# Mutating a Two-Helix Minibinder Against a DUF2225 Domain Protein

The target is a DUF2225 domain-containing protein from Bacillota.

Target sequence: MDFLYDNSMGCLFCIKTFKTKKPRLSRLPVRARDTDFYLRYEYVNPYVYEAVVCPHCAMAFTDKFAPLSDRSRAILQDSYIKQAQQEDFSGPRSLEQGIRSLKLALICASLISESPPVFTGLCMRIAWLNRELGNQAEELQFLKRAYDAYAYIYSEVRFDEFKISESNLLHMLAELSCRLNEPDRARKWFGSLFMLNDQDYRFLNEARDRWLDYKETLKK

Starting minibinder, the first baseline: MKRKSIKKKQLKWIEEILVDLPEPFSKDSIKRILKAFKRIIKERDKDDKDKDRDKRGDFRKPDD

Every structure and effect described here was computed, by predicting the complex and scoring its interface; nothing was measured.

## 1. I33L, F37V and F59Y

This mutant carried three mutations. In the baseline, Ile33 and Phe37 sat on the binder's second helix, Ile33 against the target's Gln83 and Leu111 and Phe37 against its Ser110. Phe59, in the C-terminal tail, only grazed the target's Arg158.

Carrying I33L, F37V and F59Y, the binder was predicted to bind far worse than the baseline, which was kept. The model could not place the mutant reliably, so there were no new contacts to read. All three replacements were conservative, and nothing here shows which one did the harm.

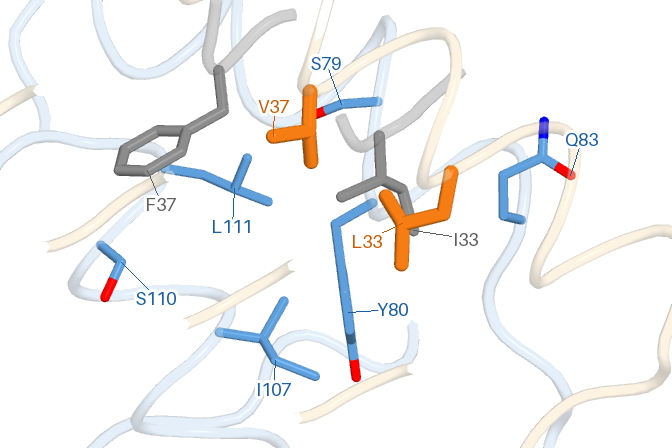
Close-up of I33L and F37V, with the old side chains in gray, the new ones in orange and the target's residues, including Gln83, Ser110 and Leu111, in blue. These views use one predicted model apiece and draw its polar contacts as dashes; only those that persist from model to model count as bonds in the text.

## 2. P24L

Pro24 lay in the loop joining the binder's two helices. It made no steady contact with the target, although the target's Leu104 and Gln85 were nearby.

In the P24L variant, the binder's predicted hold on the target was stronger, and this mutant became the new baseline. Leu24 rested against the target's Leu104 and formed a backbone-to-backbone hydrogen bond with Gln85. The binder also shifted, bringing its Met1 against the target's Asp148 and Tyr152, with a backbone hydrogen bond to Ser155. Glu23 lost its hydrogen bond to Arg100 but also moved away from the like-charged Glu87. A likely reason for the gain is that leucine offered a nonpolar side chain to a nonpolar neighbor.

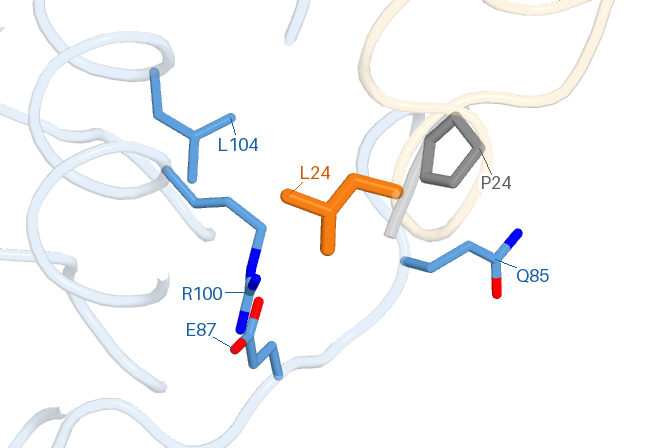
Close-up of P24L, with the old binder laid onto the new pose, near the target's Gln85, Glu87, Arg100 and Leu104.

## 3. M1S, L18I and F37A

Three mutations came together again. In the new baseline, Met1 touched the target's Asp148 and Tyr152 and hydrogen-bonded to Ser155 through its backbone. Leu18, on the first helix, lay against Ile107, and Phe37 lay against Ser110 and Leu111.

With M1S, L18I and F37A in place, the binder appeared, by prediction, to underperform the baseline, which stayed. Ser1 and Ala37 no longer reached the target, while Ile18 kept its contact with Ile107. The loss may reflect the nonpolar surface removed at positions 1 and 37, but the mutant cannot divide the blame.

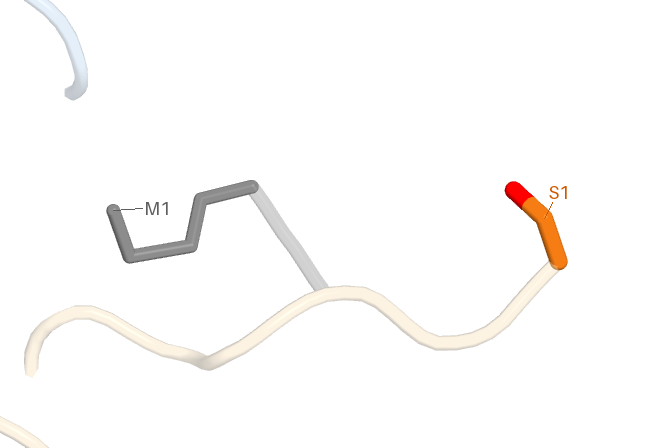
Close-up of M1S, with the old binder laid onto the new pose; no target residue is close enough to be drawn.

## 4. M1E

Here Met1 was changed alone, putting at stake the same contacts with the target's Asp148, Tyr152 and Ser155.

If M1E were made, binding of this binder to the target would probably be untouched, according to the prediction; the baseline stayed. Glu1 made no steady contact, and Gln10 lost its touch on the target's Phe119. Met1's contacts therefore seem dispensable, perhaps because they lay at the end of the chain.

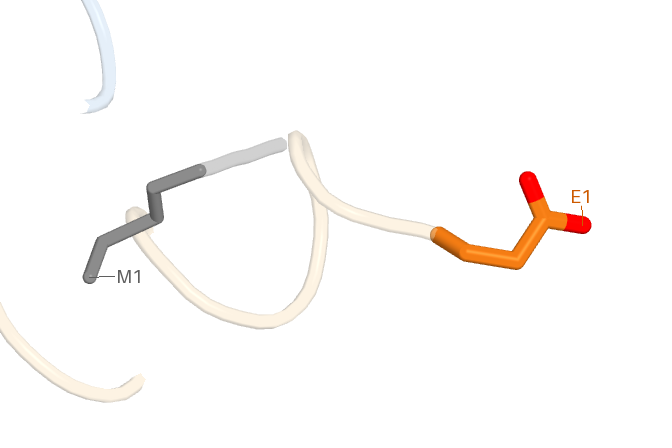
Close-up of M1E, with the old binder laid onto the new pose; no target residue is close enough to be drawn.

## 5. I33Y

Ile33 now sat against the target's Tyr80 and Leu111. The mutation replaced its compact, branched side chain with a larger aromatic one bearing a hydroxyl group.

With I33Y in place, predicted binding fell sharply, and the baseline was kept. No reliable placement emerged, so the contacts cannot explain the result. Tyrosine's extra bulk may simply have been too much for this position.

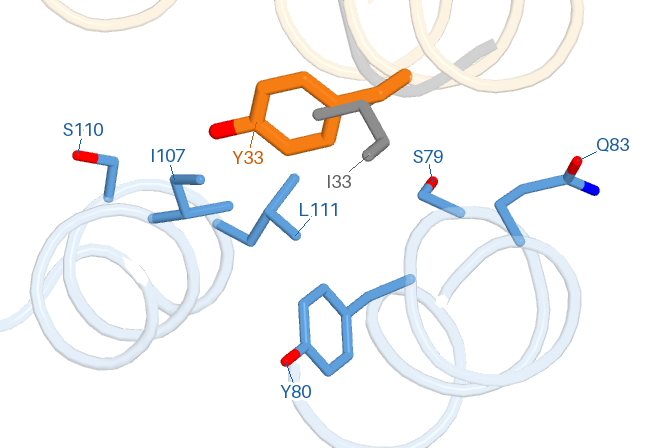
Close-up of I33Y, near the target's Tyr80, Gln83, Ser110 and Leu111.

## 6. F59P

Phe59, in the C-terminal tail, had no steady contact with the target in this baseline. The mutation exchanged a large aromatic side chain for a small, rigid one.

Carrying F59P, the binder was predicted to bind like the baseline, which was retained. Pro59 did not touch the target either. A few contacts made by Met1, Gln10 and Ile14 disappeared without visible cost. The tail residue probably had little binding role to lose.

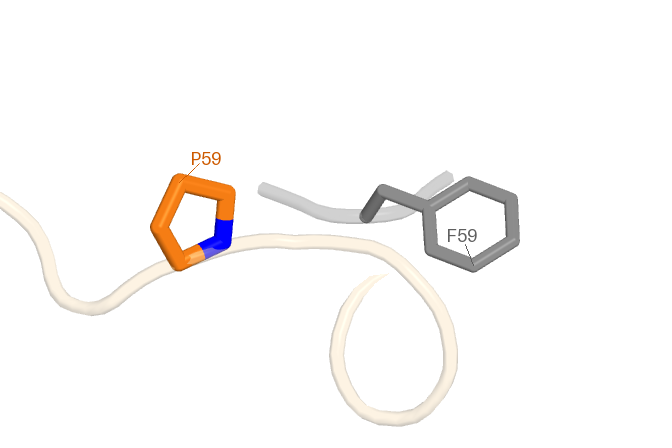
Close-up of F59P, with the old binder laid onto the new pose; no target residue is close enough to be drawn.

## 7. L18E

Leu18 faced the target's Ile107 from the first helix, one nonpolar side chain against another. This mutation put a negative charge there.

In the L18E variant, the binder's predicted hold on the target was far weaker, so the baseline stayed. Glu18 made no steady contact, and the binder shifted. Met1 lost its contacts, while Lys12 gained a salt bridge with the target's Asp148 but came close to the like-charged Lys144. The likely reason is that a charged side chain was poorly suited to the nonpolar surface at Ile107.

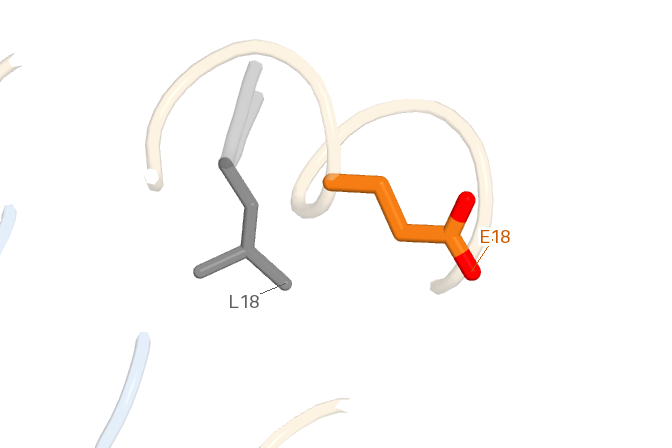
Close-up of L18E, with the old binder laid onto the new pose; no target residue is close enough to be drawn.

## 8. Q10Y, L18F and F25K

Gln10 and Leu18, both on the first helix, touched the target's Phe119 and Ile107 respectively. Phe25, in the loop between the helices, was buried among Tyr80, Gln83, Ala84, Leu104 and Ile107.

With Q10Y, L18F and F25K in place, the binder appeared, by prediction, to underperform the baseline by a wide margin, and the baseline stayed. Tyr10 barely reached Ser110, while Phe18 still met Ile107. Lys25 hydrogen-bonded to the backbone of Lys82 and kept Gln83 and Ala84, but lost Tyr80, Leu104 and Ile107. Replacing an aromatic ring with a charged chain in this largely nonpolar spot may have contributed, though the three mutations were not separated.

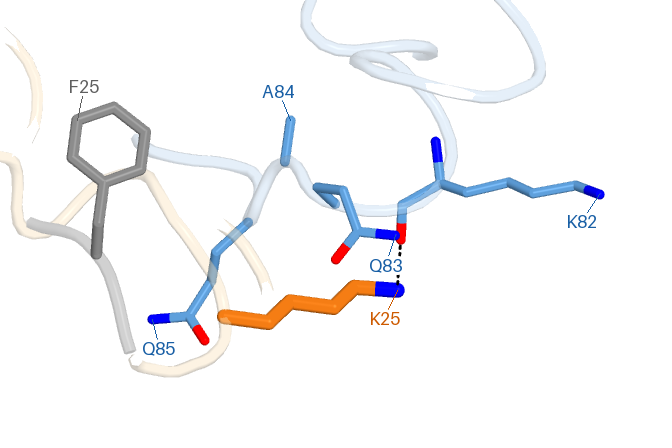
Close-up of F25K, with the old binder laid onto the new pose, near the target's Lys82, Gln83, Ala84 and Gln85.

## 9. R3K

Arg3, near the start of the first helix, lay against the target's Tyr152 and formed a salt bridge with Glu156, with the like-charged Arg158 close by. The mutation kept the positive charge but changed the group that carried it.

If R3K were made, binding would probably be untouched, the prediction suggested, and the baseline remained. Lys3 kept the salt bridge with Glu156 but gave up Tyr152. The preserved charge pairing probably explains the tolerance.

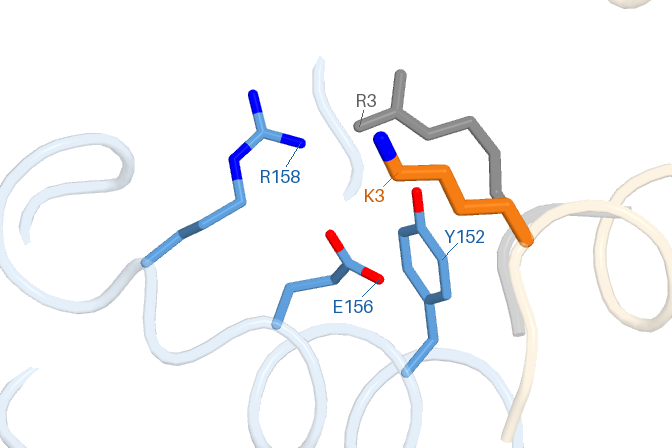
Close-up of R3K, near the target's Tyr152, Glu156 and Arg158.

## 10. Q10R, W13T and I14L

All three mutations fell on the first helix. Gln10 touched the target's Phe119; Trp13 spread over Phe119, Arg145 and Asp148; Ile14 sat against Ile107 and Ser110.

With Q10R, W13T and I14L in place, predicted binding rose, and this mutant became the new baseline. Arg10 still met Phe119, and Leu14 kept both of its partners. Thr13 touched less of the target than tryptophan had, but hydrogen-bonded to Arg145. That polar match may have helped, although the credit cannot be assigned to any one of the three.

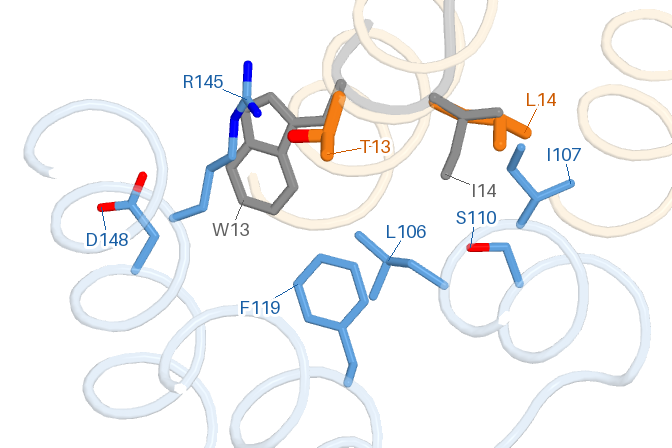
Close-up of W13T and I14L, near the target's Ile107, Ser110, Phe119, Arg145 and Asp148.

## 11. R32K, I41K and D63L

In the new baseline, Arg32 on the second helix touched the target's Ser79 and Gln83, and its side chain hydrogen-bonded to the backbone of Asp78. Ile41, on the same helix, and Asp63, in the C-terminal tail, had no steady contacts.

Carrying R32K, I41K and D63L, the binder was predicted to bind worse than the baseline, which was kept. Lys32 held on to Gln83 only, while Lys41 and Leu63 still touched nothing. The lost hydrogen bond at position 32 is a plausible cause, but the three mutations were entangled.

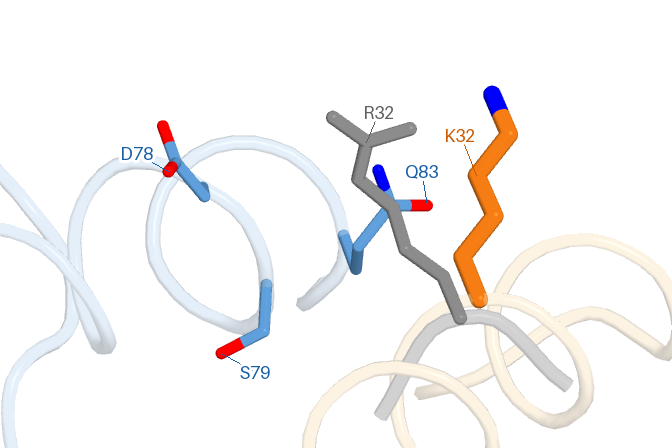
Close-up of R32K, near the target's Asp78, Ser79 and Gln83.

## 12. D64Q

Asp64, the last residue of the binder, made no steady contact with the target. The mutation removed its side chain's negative charge.

In the D64Q variant, the binder's predicted hold on the target was unchanged, and the baseline stayed. Gln64 also touched nothing, so the charge at this position probably had no close partner to miss it.

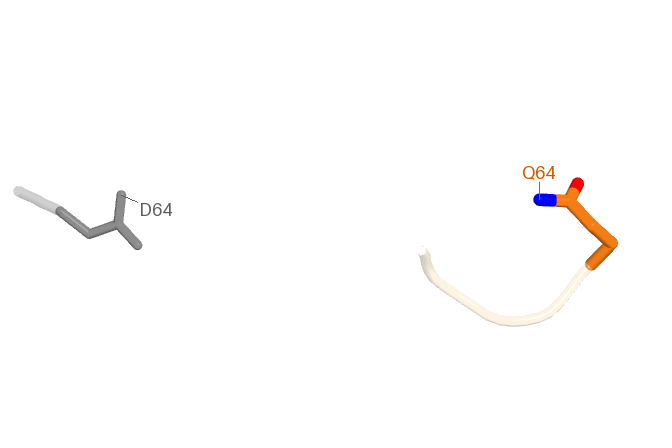
Close-up of D64Q, with the old binder laid onto the new pose; no target residue is close enough to be drawn.

## 13. F25I

Phe25 was changed alone this time, from its place among the target's Tyr80, Gln83, Ala84, Leu104 and Ile107. Isoleucine is also nonpolar, but smaller and without a ring.

With F25I in place, the binder appeared, by prediction, to underperform the baseline badly, and the baseline was kept. Ile25 lost every one of those contacts, and the binder shifted. Nonpolar character alone was evidently not enough in the model; the size or aromaticity of phenylalanine probably mattered.

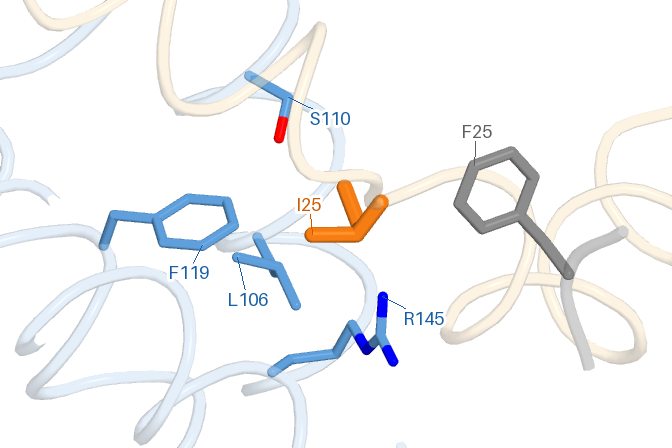
Close-up of F25I, with the old binder laid onto the new pose, near the target's Leu106, Ser110, Phe119 and Arg145.

## 14. D63L

Asp63, previously changed in company, was now changed alone. It had no steady contact with the target.

If D63L were made, binding would probably be untouched, the prediction indicated; the baseline stayed. Leu63 found no steady contact either. This suggests that the earlier loss with R32K and I41K came from one or both of those mutations rather than from D63L.

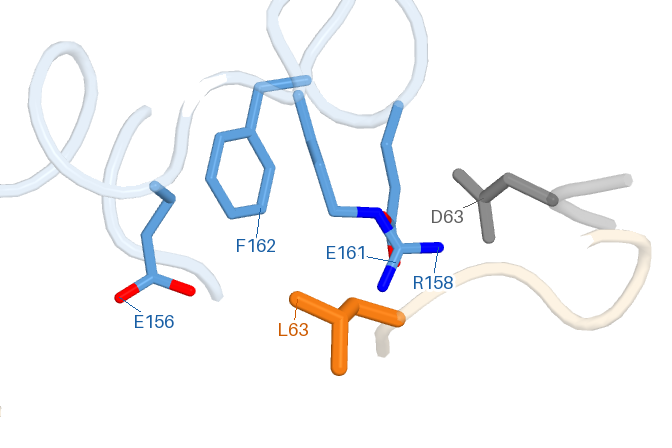
Close-up of D63L, with the old binder laid onto the new pose, near the target's Glu156, Arg158, Glu161 and Phe162.

## 15. I6V, L21Y and F37S

Ile6, on the first helix, touched the target's Asp148 and Tyr152. Leu21, at the start of the connecting loop, lay against Arg100 and Lys103, and Phe37 against Ser110.

With I6V, L21Y and F37S in place, predicted binding fell steeply, and the baseline was retained. The model gave no reliable placement, so the new contacts are unknown. Trimming Ile6, enlarging Leu21 and making position 37 small and polar could each have hurt; the mutant does not say which did.

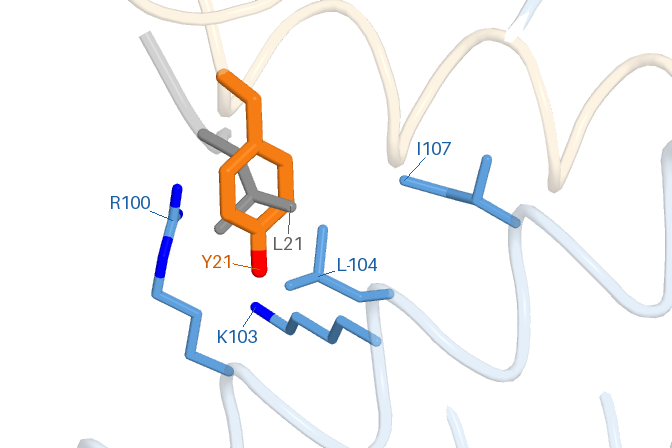
Close-up of L21Y, near the target's Arg100, Lys103, Leu104 and Ile107.

## 16. P62R

Pro62, in the C-terminal tail, made no steady contact with the target. The mutation introduced a long, positively charged side chain.

Carrying P62R, the binder was predicted to bind like the baseline, which stayed. Arg62 touched nothing. Arg32 gained a salt bridge with the target's Asp78, yet the prediction did not improve, and the contacts do not explain why.

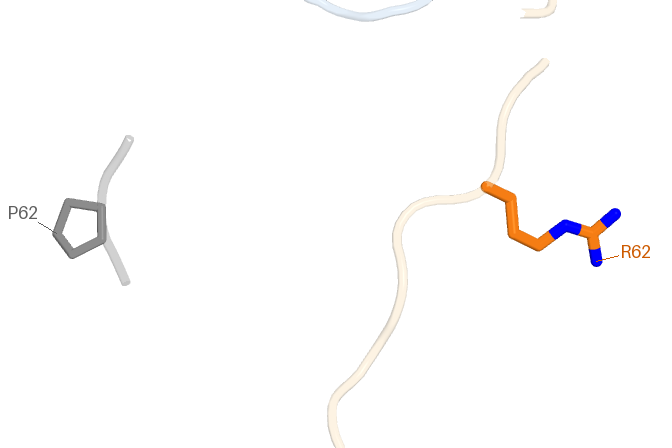
Close-up of P62R, with the old binder laid onto the new pose; no target residue is close enough to be drawn.

## 17. K2Y

Lys2, near the start of the chain, barely brushed the target's Tyr152 and Glu156. The mutation replaced its flexible, charged side chain with an aromatic one.

In the K2Y variant, the binder's predicted hold on the target was unchanged, and the baseline was kept. Tyr2 settled against Ser155, while Met1 lost its contacts with Asp148, Tyr152 and Ser155. The new contact may have offset the lost ones.

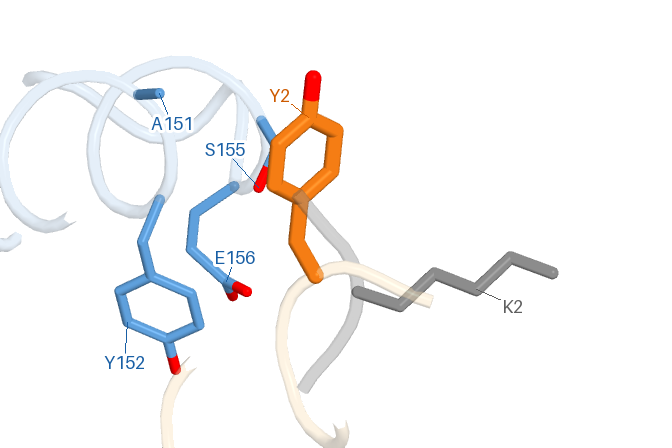
Close-up of K2Y, near the target's Ala151, Tyr152, Ser155 and Glu156.

## The overall best

The best design was the starting binder carrying P24L, Q10R, W13T and I14L. It was predicted to bind better than the start.

Final sequence: MKRKSIKKKRLKTLEEILVDLPELFSKDSIKRILKAFKRIIKERDKDDKDKDRDKRGDFRKPDD

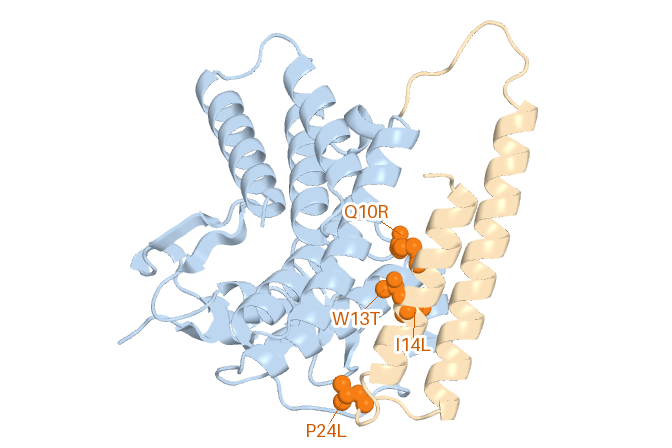
The whole final complex, with the target in pale blue, the binder in pale orange and the side chains that differ from the start shown as orange spheres.

## What this target wants from a binder

The predictions favor a nonpolar core with charged and polar partners around it. Position 25 carries the clearest demand: a phenylalanine among the target's Tyr80, Leu104 and Ile107. Isoleucine alone failed there, and lysine failed in company. Position 18 should stay nonpolar against Ile107 and avoid glutamate; isoleucine and phenylalanine kept that contact, but only in mutants that lost overall. Position 33 favors isoleucine over tyrosine, and leucine remains in doubt because it was tried only in a group. Phenylalanine is the cautious choice at position 37, since valine, alanine and serine all appeared in losing combinations. At position 24, leucine is preferred to proline.

Around this core, a positive charge at position 3 suits Glu156, whether from arginine or lysine. Arginine, threonine and leucine at positions 10, 13 and 14 are favored as a set, with their separate merits unknown. Arginine at position 32 is worth keeping, though the evidence against lysine is entangled. The salt bridges from Lys9 to Asp148, Glu16 to Arg145 and Glu43 to Arg71 are sensible to preserve, but they were never tested.

The chain ends are forgiving: single mutations at positions 1, 2, 59, 62, 63 and 64 left the prediction about level. What to avoid is charge against the nonpolar core, the loss of the ring at position 25, and added bulk at position 33.